# Designing a minibinder against bacterial gluconokinase

The target is a bacterial gluconokinase.

Target sequence: MIIIIMGVSGCGKTTLGEKTAEGLGVEYFEADSFHPEANIQKMSSGIPLNDDDRWPWLHLIRDKVGEYQSKDKSAVFSCSALKESYRQFLGQGLSEPIEWVYLQGHFEVIEKRMSNRKGHYFKVDMLRSQFADLEEPEYGLTLNIEDPLEEKIQILLDTFKDKI

Starting binder sequence: NLRERIREALEFMSIDAQDAIDETPEEFLEAMEFGYELYEQGKSEEEVGEELARRYPSLYNRFRRNMPFFLRFFLARNGKSHLLNQ

Predicted complex (target, then binder):
């Protein structure tokens, strides 16, 4: 079973994903860790990625998803996966569908959470761009970012523990 | 100075990853210093990953690919990507 936690930057995907994977006894994958070297070079130089940069990255994630499913293994991924086309691509060719989890929140809530970090104004512009890209899924499980972390973890454990 | 450069590079990771790292910030920095120094000693990426898992098992179990990913990012940012091909 493959669970993917999606949402905009700053929604809490990594912490929720890690703690959910721990509670389920499965592996956790951060999607950013799949970037090919060309993307790492652009990112380390401060150059924004475009869609052409994202497709090789999404392909590497889909390869890992397919590997785990073919071995009857479960995992939790965190991935922004903001566009429907990205989500359809990640699920392509799978024998079982991806279990999508959407961390939903208002821009203002996430902006406030960022207020104490260096480069706040730059990060807010990036957040606006992500909300502009976001195509909210009409499927899967939706959780609110303002709910306590422990409650969100428990919902995911209760939903998935008997299916792994 | 190395620790300061690593700390600065962490600010370029995703906000979600930074929030997770902030739960154990000094141990994460120490582990990244250790991994970097192994690269400087001529270790391969596989060897660095094995040593991180051995020396920092709790961090490695939690962060998995993010630890080697950060090191690749840090090496690139400092013009040292050639150390990945050892």
């Amino acid at each position: 079973m493959i669970i993917i936690i999606m949402g905009v930057s700053g929604c809490g995907k990594t912490t929720l994903g890690e703690k959910t994977a721990e509670g389920l006894g499965v592996e956790y994958f951060e999607a950013d860790s799949f970037h090919p070297e060309a993307n790492i070079q652009k990112m380390s130089s401060g150059i924004p990625l475009n869609d052409d940069d994202r497709w090789p990255w999404l392909h590497l994630i889909r390869d890992k998803v397919g590997e785990y499913q073919s071995k009857d293994k479960s995992a939790v991924f965190s991935c922004s996966a903001l566009k429907e086309s990205y989500r359809q691509f990640l699920g392509q060719g799978l024998s079982e569908p991806i279990e999508w989890v959407y961390l939903q929140g208002h821009f203002e809530v996430i902006e406030k959470r960022m207020s104490n970090r260096k480069g706040h104004y730059f990060k807010v512009d990036m957040l606006r761009s992500q909300f502009a890209d976001l195509e909210e899924p009409e499927y899967g499980l939706t959780l609110n970012i303002e709910d306590p972390l422990e409650e969100k973890i428990q919902i995911l454990l209760d939903t998935f523990k008997d299916k792994i | 100075n190395l620790r300061e450069r690593i700390r600065e590079a962490l600010e370029f990771m995703s906000i979600d990853a930074q929030d997770a790292i902030d739960e154990t910030p000094e141990e994460f920095l120490e582990a990244m210093e250790f991994g970097y120094e192994l690269y400087e000693q001529g270790k391969s990426e596989e060897e660095v990953g094995e040593e991180l898992a051995r020396r920092y098992p709790s961090l490695y179990n939690r962060f998995r690919r993010n630890m080697p990913f950060f090191l690749r990012f840090f090496l690139a940012r400092n013009g040292k990507s050639h150390l990945l091909n050892q």

All structures and binding effects described here are computed predictions, not experimental measurements.

## 1. Glu11→Asp, Arg72→Glu, Ser81→Ala

This variant comes out far behind the starting binder in the prediction, so the start remains the baseline. Originally, binder Glu11 rests against target Lys118, Arg72 lies on target Ile40, and Ser81 hydrogen-bonds to target Gln41. The mutations shorten one side chain, reverse a charge and remove a hydroxyl. The variant cannot be placed reliably on the target, leaving the cause unresolved.

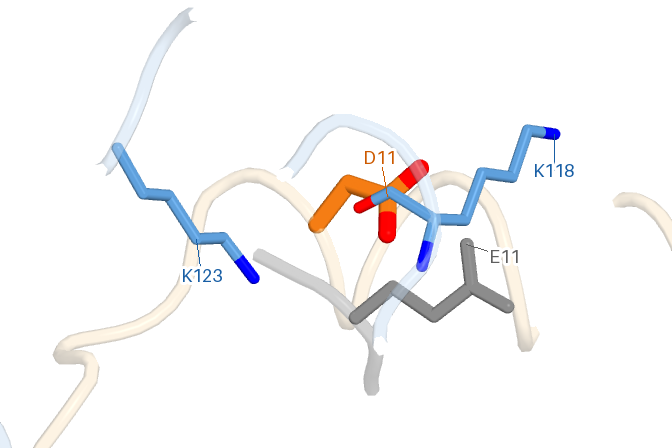
Binder Glu11→Asp near target Lys118 and Lys123, with the old side chain gray, the new one orange and target residues blue. Throughout, dashed lines are the polar contacts of just the one model drawn; the discussion ignores those that don't recur across predictions.

## 2. Ala17→Ile, Asn61→Arg, Asn66→Met

The calculation strongly favors this variant, which becomes the baseline. In binder helix 2, Ala17 only grazes target Thr14, whereas Ile17 lies against target Glu30 and Asp32. In helix 5, Met66 keeps the asparagine's contact with target Glu30 and adds Ser33. Arg61 finds no lasting partner.

The larger nonpolar side chains plausibly fill spare room, since even acidic residues offer carbon atoms to lean on. The credit cannot be divided among the three mutations.

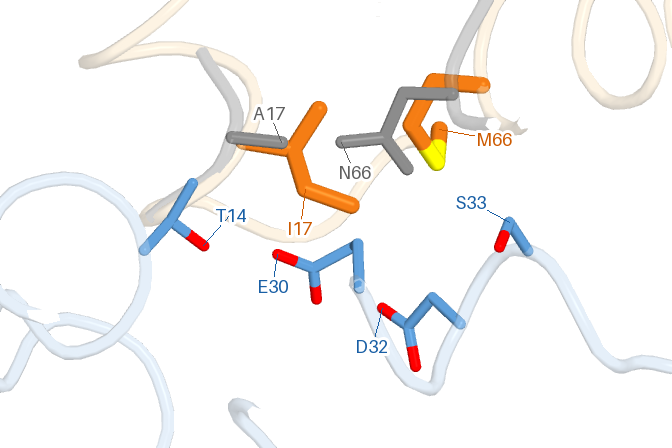
Binder Asn66→Met and Ala17→Ile with target Thr14, Glu30, Asp32 and Ser33.

## 3. Asp16→Val, Gln18→Tyr

Together these mutations are expected to reduce affinity sharply, and neither is kept. Binder Asp16 hydrogen-bonds to the target backbone from Gly10 through Lys13 and forms a salt bridge with Lys13, while Gln18 hydrogen-bonds to target Arg117. In the variant the binder shifts, bringing Val16 to target Met43 and Tyr18 to target Gln130.

A glycine-rich loop with exposed backbone amides is a natural nest for a carboxylate. Valine cannot accept those hydrogen bonds, so a lost anchor is a likely explanation, though the tyrosine may contribute.

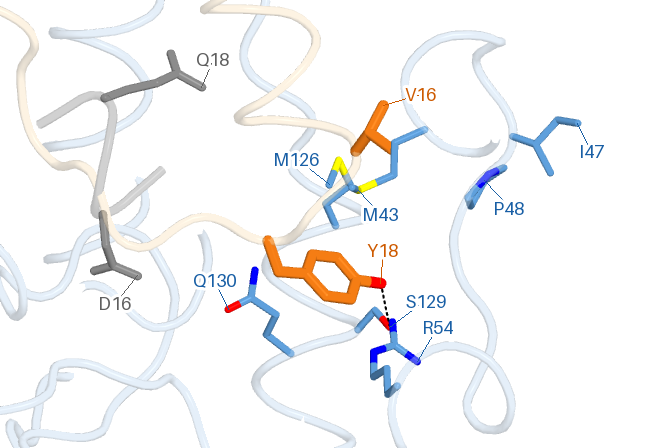
Binder Gln18→Tyr and Asp16→Val near target Met43, Met126 and Gln130, with the earlier binder superimposed on the variant's pose.

## 4. Phe12→Leu, Gly35→Ala

This pair is predicted to be neutral, and the baseline stands. Neither position, in binder helices 1 and 3, touches the target consistently before or after mutation. Some contacts elsewhere come and go, with no evident net effect.

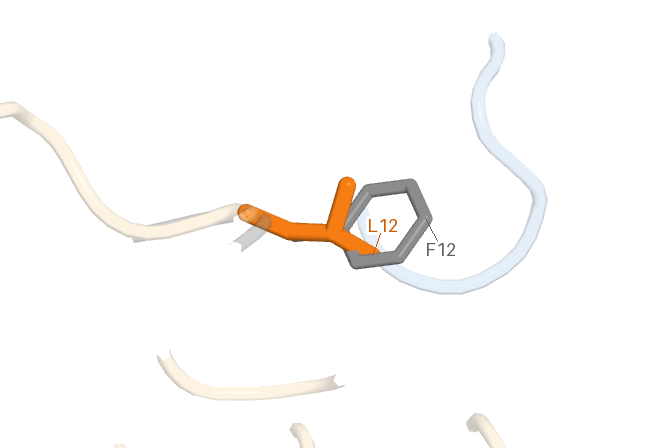
Binder Phe12→Leu, with no target residue near enough to draw.

## 5. Pro25→Lys, Pro68→Phe

The variant is superior by the score and becomes the baseline. Neither position has a stable target partner in either design. Elsewhere, binder Arg65 gains a salt bridge to target Glu27, while binder Asp22 loses one to target Arg117.

Both prolines sit in helices, 3 and 5, where replacing them could restore backbone hydrogen bonding. That is an inference, as the contacts alone do not explain the gain.

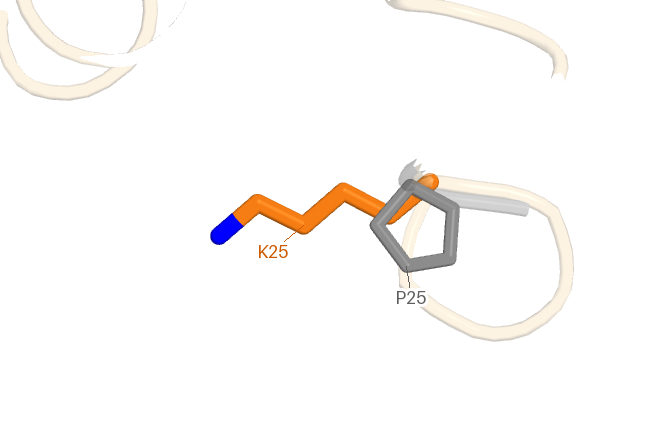
Binder Pro25→Lys, which has no target residue close enough to show.

## 6. Ile15→Leu, Arg65→His, Arg77→Phe

The prediction puts this variant level with the baseline, and it is not adopted. Binder Leu15 stays against target Met114, trading Arg117 for Gly10. His65 retains target Phe29 and replaces the salt bridge to Glu27 with a hydrogen bond. Phe77 rests on target Ser44 instead of hydrogen-bonding to its backbone. Each replacement keeps a main partner, which may be why the set is tolerated.

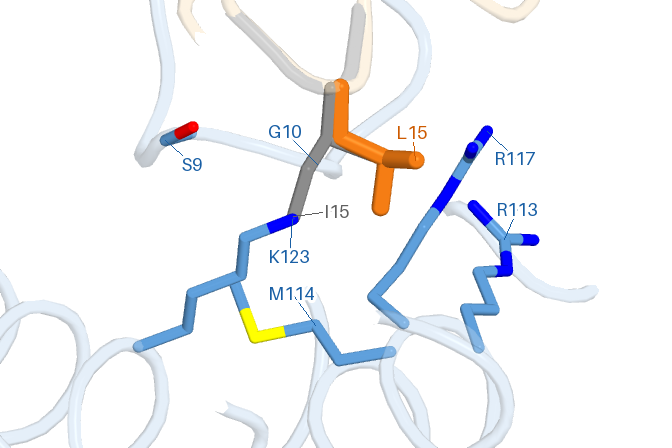
Binder Ile15→Leu among target Ser9, Gly10, Met114 and Arg117.

## 7. Ala76→Lys, Arg77→Lys

The calculation heavily disfavors these mutations, so both are dropped. In the baseline, binder Ala76 just brushes target Ile40, Gln41 and Ser44, and Arg77 hydrogen-bonds to the Ser44 backbone. No dependable bound arrangement emerges for the variant.

Since the variant with Phe77 holds level without that hydrogen bond, suspicion falls more on Lys76, which may crowd the facing target helix.

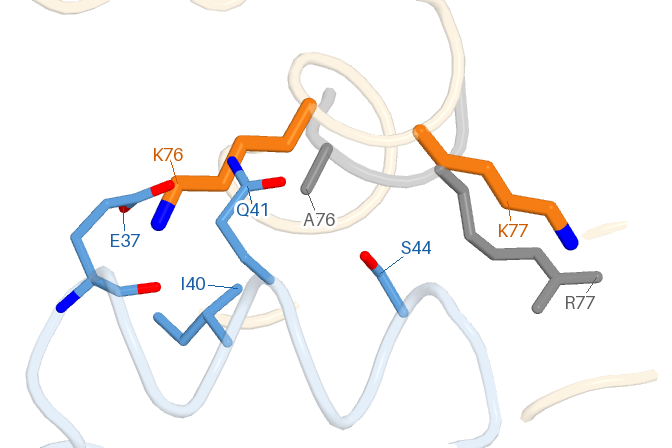
Binder Ala76→Lys and Arg77→Lys beside target Glu37, Ile40, Gln41 and Ser44, with the variant overlaid on the earlier design's pose.

## 8. Arg62→Lys, Ala76→Lys, Arg77→Ala

This combination is predicted to be severely deleterious, leaving the baseline unchanged. Binder Arg62 forms a salt bridge with target Glu18, close to the like-charged Lys19. Lysine preserves that charge, whereas Ala77 has no side chain able to hydrogen-bond to target Ser44. The model again cannot settle on a placement. Lys76 is shared with variant 7, which strengthens the crowding idea without isolating it.

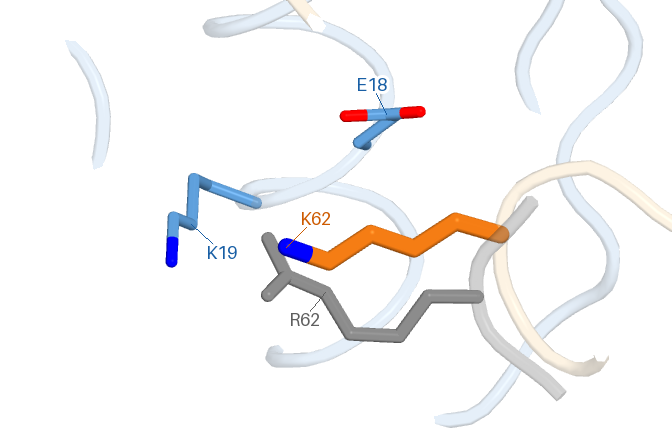
Binder Arg62→Lys next to target Glu18 and Lys19.

## 9. Asp16→Thr, Arg72→Tyr

By the score, this variant is far inferior and is discarded. Its position on the target is too uncertain to give contacts. Threonine is polar but lacks the charge that suits binder Asp16 to the target's Gly10–Lys13 segment. Binder Arg72, in this baseline, forms a salt bridge with target Glu37, hydrogen-bonds to the His35 backbone and lies on Ile40. Tyrosine cannot supply the salt bridge, so either mutation could be responsible.

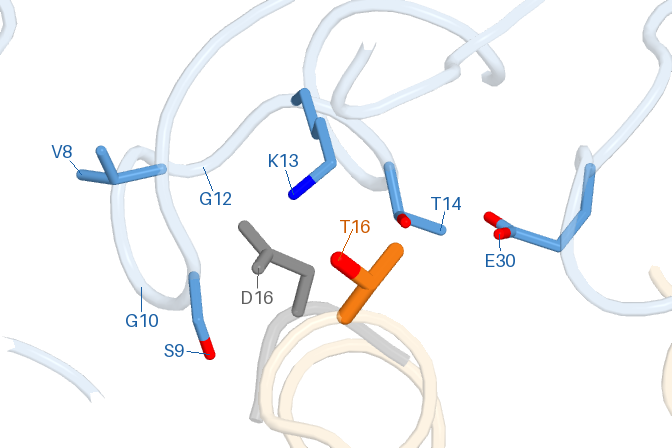
Binder Asp16→Thr near target Gly10, Gly12, Lys13 and Thr14, with the variant superimposed on the earlier design's pose.

## 10. Ile15→Asp, Ile17→Gln, Arg54→Ile

These mutations come out behind in the prediction and are not retained. Binder Asp15 still touches target Met114 and gains a salt bridge to Lys123. Gln17 hydrogen-bonds to target Glu30 and Asp32, but binder Met66 loses its hold on target Thr14 and Glu30. Binder position 54 remains without a steady partner.

New polar bonds need not pay off. Polar groups must shed water to form them, and here they may be worth less than the nonpolar packing they replace.

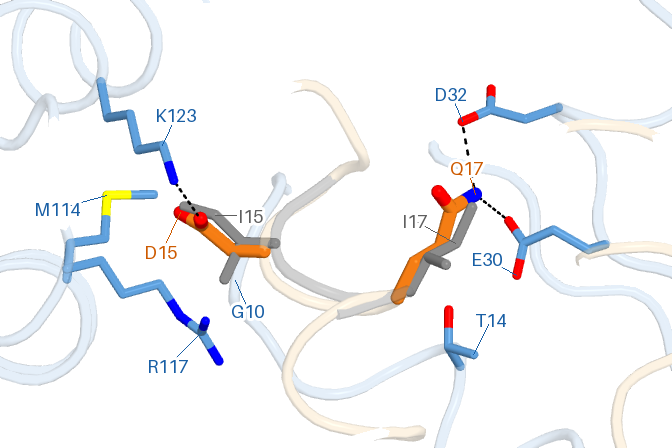
Binder Ile15→Asp and Ile17→Gln with target Glu30, Asp32, Met114, Arg117 and Lys123.

## 11. Arg65→Asp, Phe73→Gln

This variant is expected to reduce affinity, so the baseline holds. Binder Asp65 gives up the arginine's salt bridge to target Glu27, hydrogen-bonding instead to Ser33 and the Glu30 backbone. Gln73 touches target Ile40 but leaves Met43 and Ser44, which the phenylalanine covers. An acid beside an acidic strand and an uncovered methionine are both plausible costs.

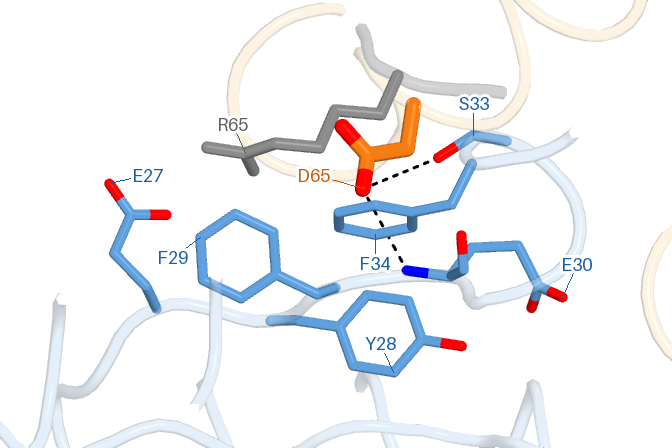
Binder Arg65→Asp beside target Glu27, Tyr28, Phe29, Glu30 and Ser33.

## 12. Ile15→Glu, Ile17→Ala

The pair falls well behind in the prediction and is set aside. Binder Glu15 forms salt bridges with target Arg117 and Lys123, plus a backbone hydrogen bond to Ser9. Ala17, however, withdraws from target Glu30 and Asp32 and only skims Thr14. The new charge pairs apparently cannot offset the lost packing, although Glu15 may carry its own cost.

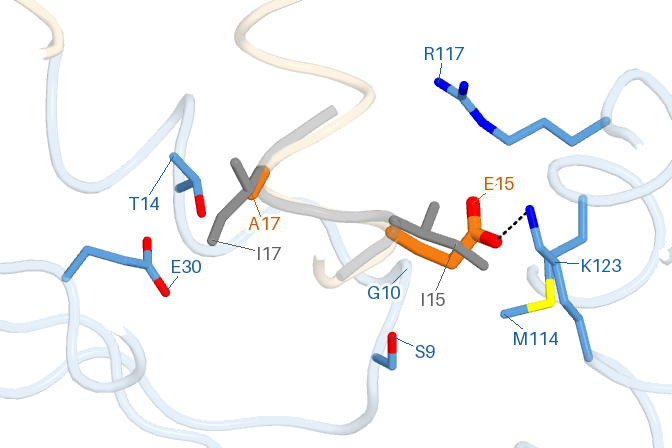
Binder Ile15→Glu and Ile17→Ala with target Ser9, Thr14, Glu30, Arg117 and Lys123.

## 13. Ile17→Ala, Arg77→His

A large loss of affinity is predicted, and neither mutation is carried forward. Binder His77 preserves the hydrogen bond to the target's Ser44 backbone. Ala17 makes a backbone hydrogen bond to target Thr14 but again abandons Glu30 and Asp32, and other contacts rearrange. With Ala17 common to this variant and the previous one, the missing isoleucine is the likeliest cause.

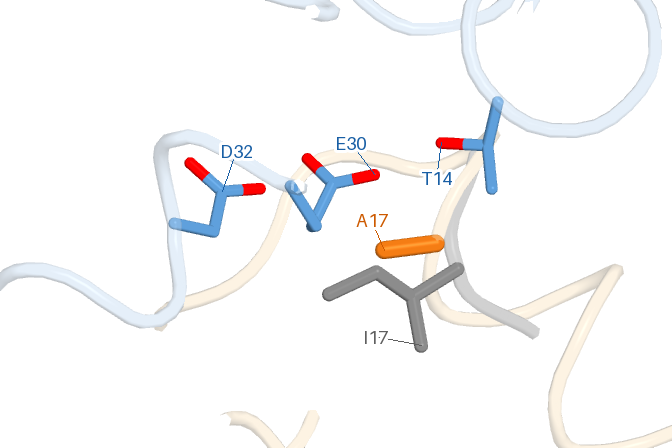
Binder Ile17→Ala near target Thr14, Glu30 and Asp32.

## 14. Glu23→Pro, Tyr39→Leu, Arg54→Lys, Phe73→Leu

This set is predicted to be beneficial and becomes the baseline. Binder Leu73 covers target Met43 and Ser44 as phenylalanine does, suggesting that an aromatic ring is unnecessary. The other mutated positions make no sustained target contact, while binder Phe12 newly reaches target Ser44. Pro23 might stiffen its loop, but the contacts do not reveal which mutation helps.

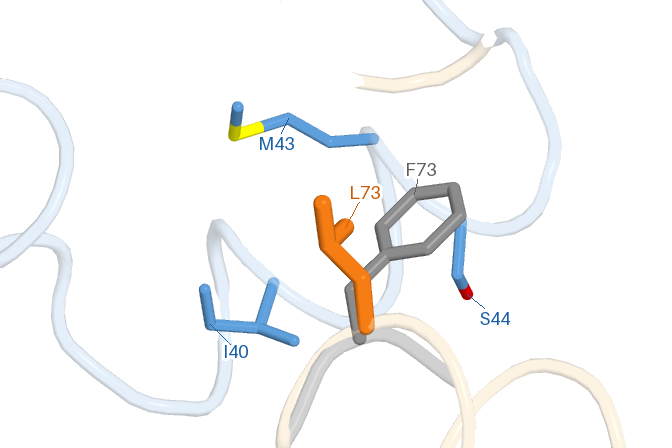
Binder Phe73→Leu facing target Ile40, Met43 and Ser44.

## 15. Glu11→Arg, Ile17→Phe, Arg77→His

The calculation strongly disfavors this variant, and the baseline stays. Binder Arg11 only just reaches target Lys123, a like charge, and His77 keeps the backbone hydrogen bond to target Ser44. Phe17 lies against target Thr14 instead of Glu30 and Asp32, and binder Asp16 loses its hydrogen bond to the target's Lys13 backbone. The ring may fit poorly where isoleucine sits, disturbing the adjacent anchor, though the other mutations could contribute.

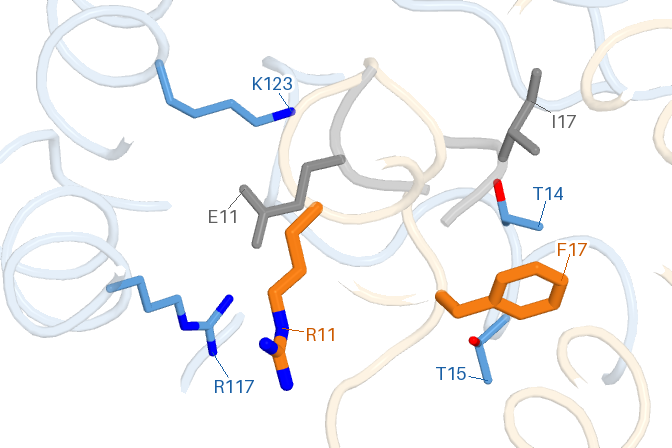
Binder Ile17→Phe and Glu11→Arg near target Thr14, Thr15, Arg117 and Lys123, with the earlier binder overlaid on the variant's pose.

## The final design and what this target wants

Variant 14 is the best overall, combining its own mutations with those of variants 2 and 5. It comes out far ahead of the start in the prediction, with a confidently modelled interface.

Final binder sequence: NLRERIREALEFMSIDIQDAIDPTKEEFLEAMEFGYELLEQGKSEEEVGEELAKRYPSLYRRFRRMMFFFLRLFLARNGKSHLLNQ

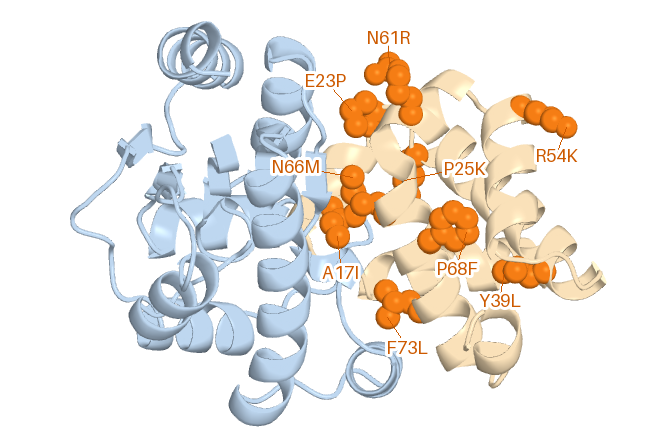
The final complex, with the target pale blue, the binder pale orange and side chains that differ from the start as orange spheres.

On binder helix 2, the predictions favor Asp16 nested against target Gly10–Lys13 and a medium-sized, branched nonpolar residue, Ile17, against target Glu30 and Asp32. Isoleucine or leucine suits position 15, beside target Met114.

On helix 5, the favored design uses Met66, Phe69 and Leu73 to cover a surface running from target Thr14 and Glu30 to Ile40, Met43 and Ser44. Its arginines meet target acids: Arg61 with Glu22, Arg62 with Glu18, Arg64 and Arg65 with Glu27, and Arg72 with Glu37. Replacing the prolines in helices 3 and 5 is also favored.

The predictions argue against replacing binder Asp16 or Arg72, placing a small, polar or aromatic residue at 17, an acid at 15 or 65, glutamine at 73, or lysine at 76. Because every variant combines mutations, these preferences are inferred, and the recurring patterns at 16, 17, 72 and 76 have the most support.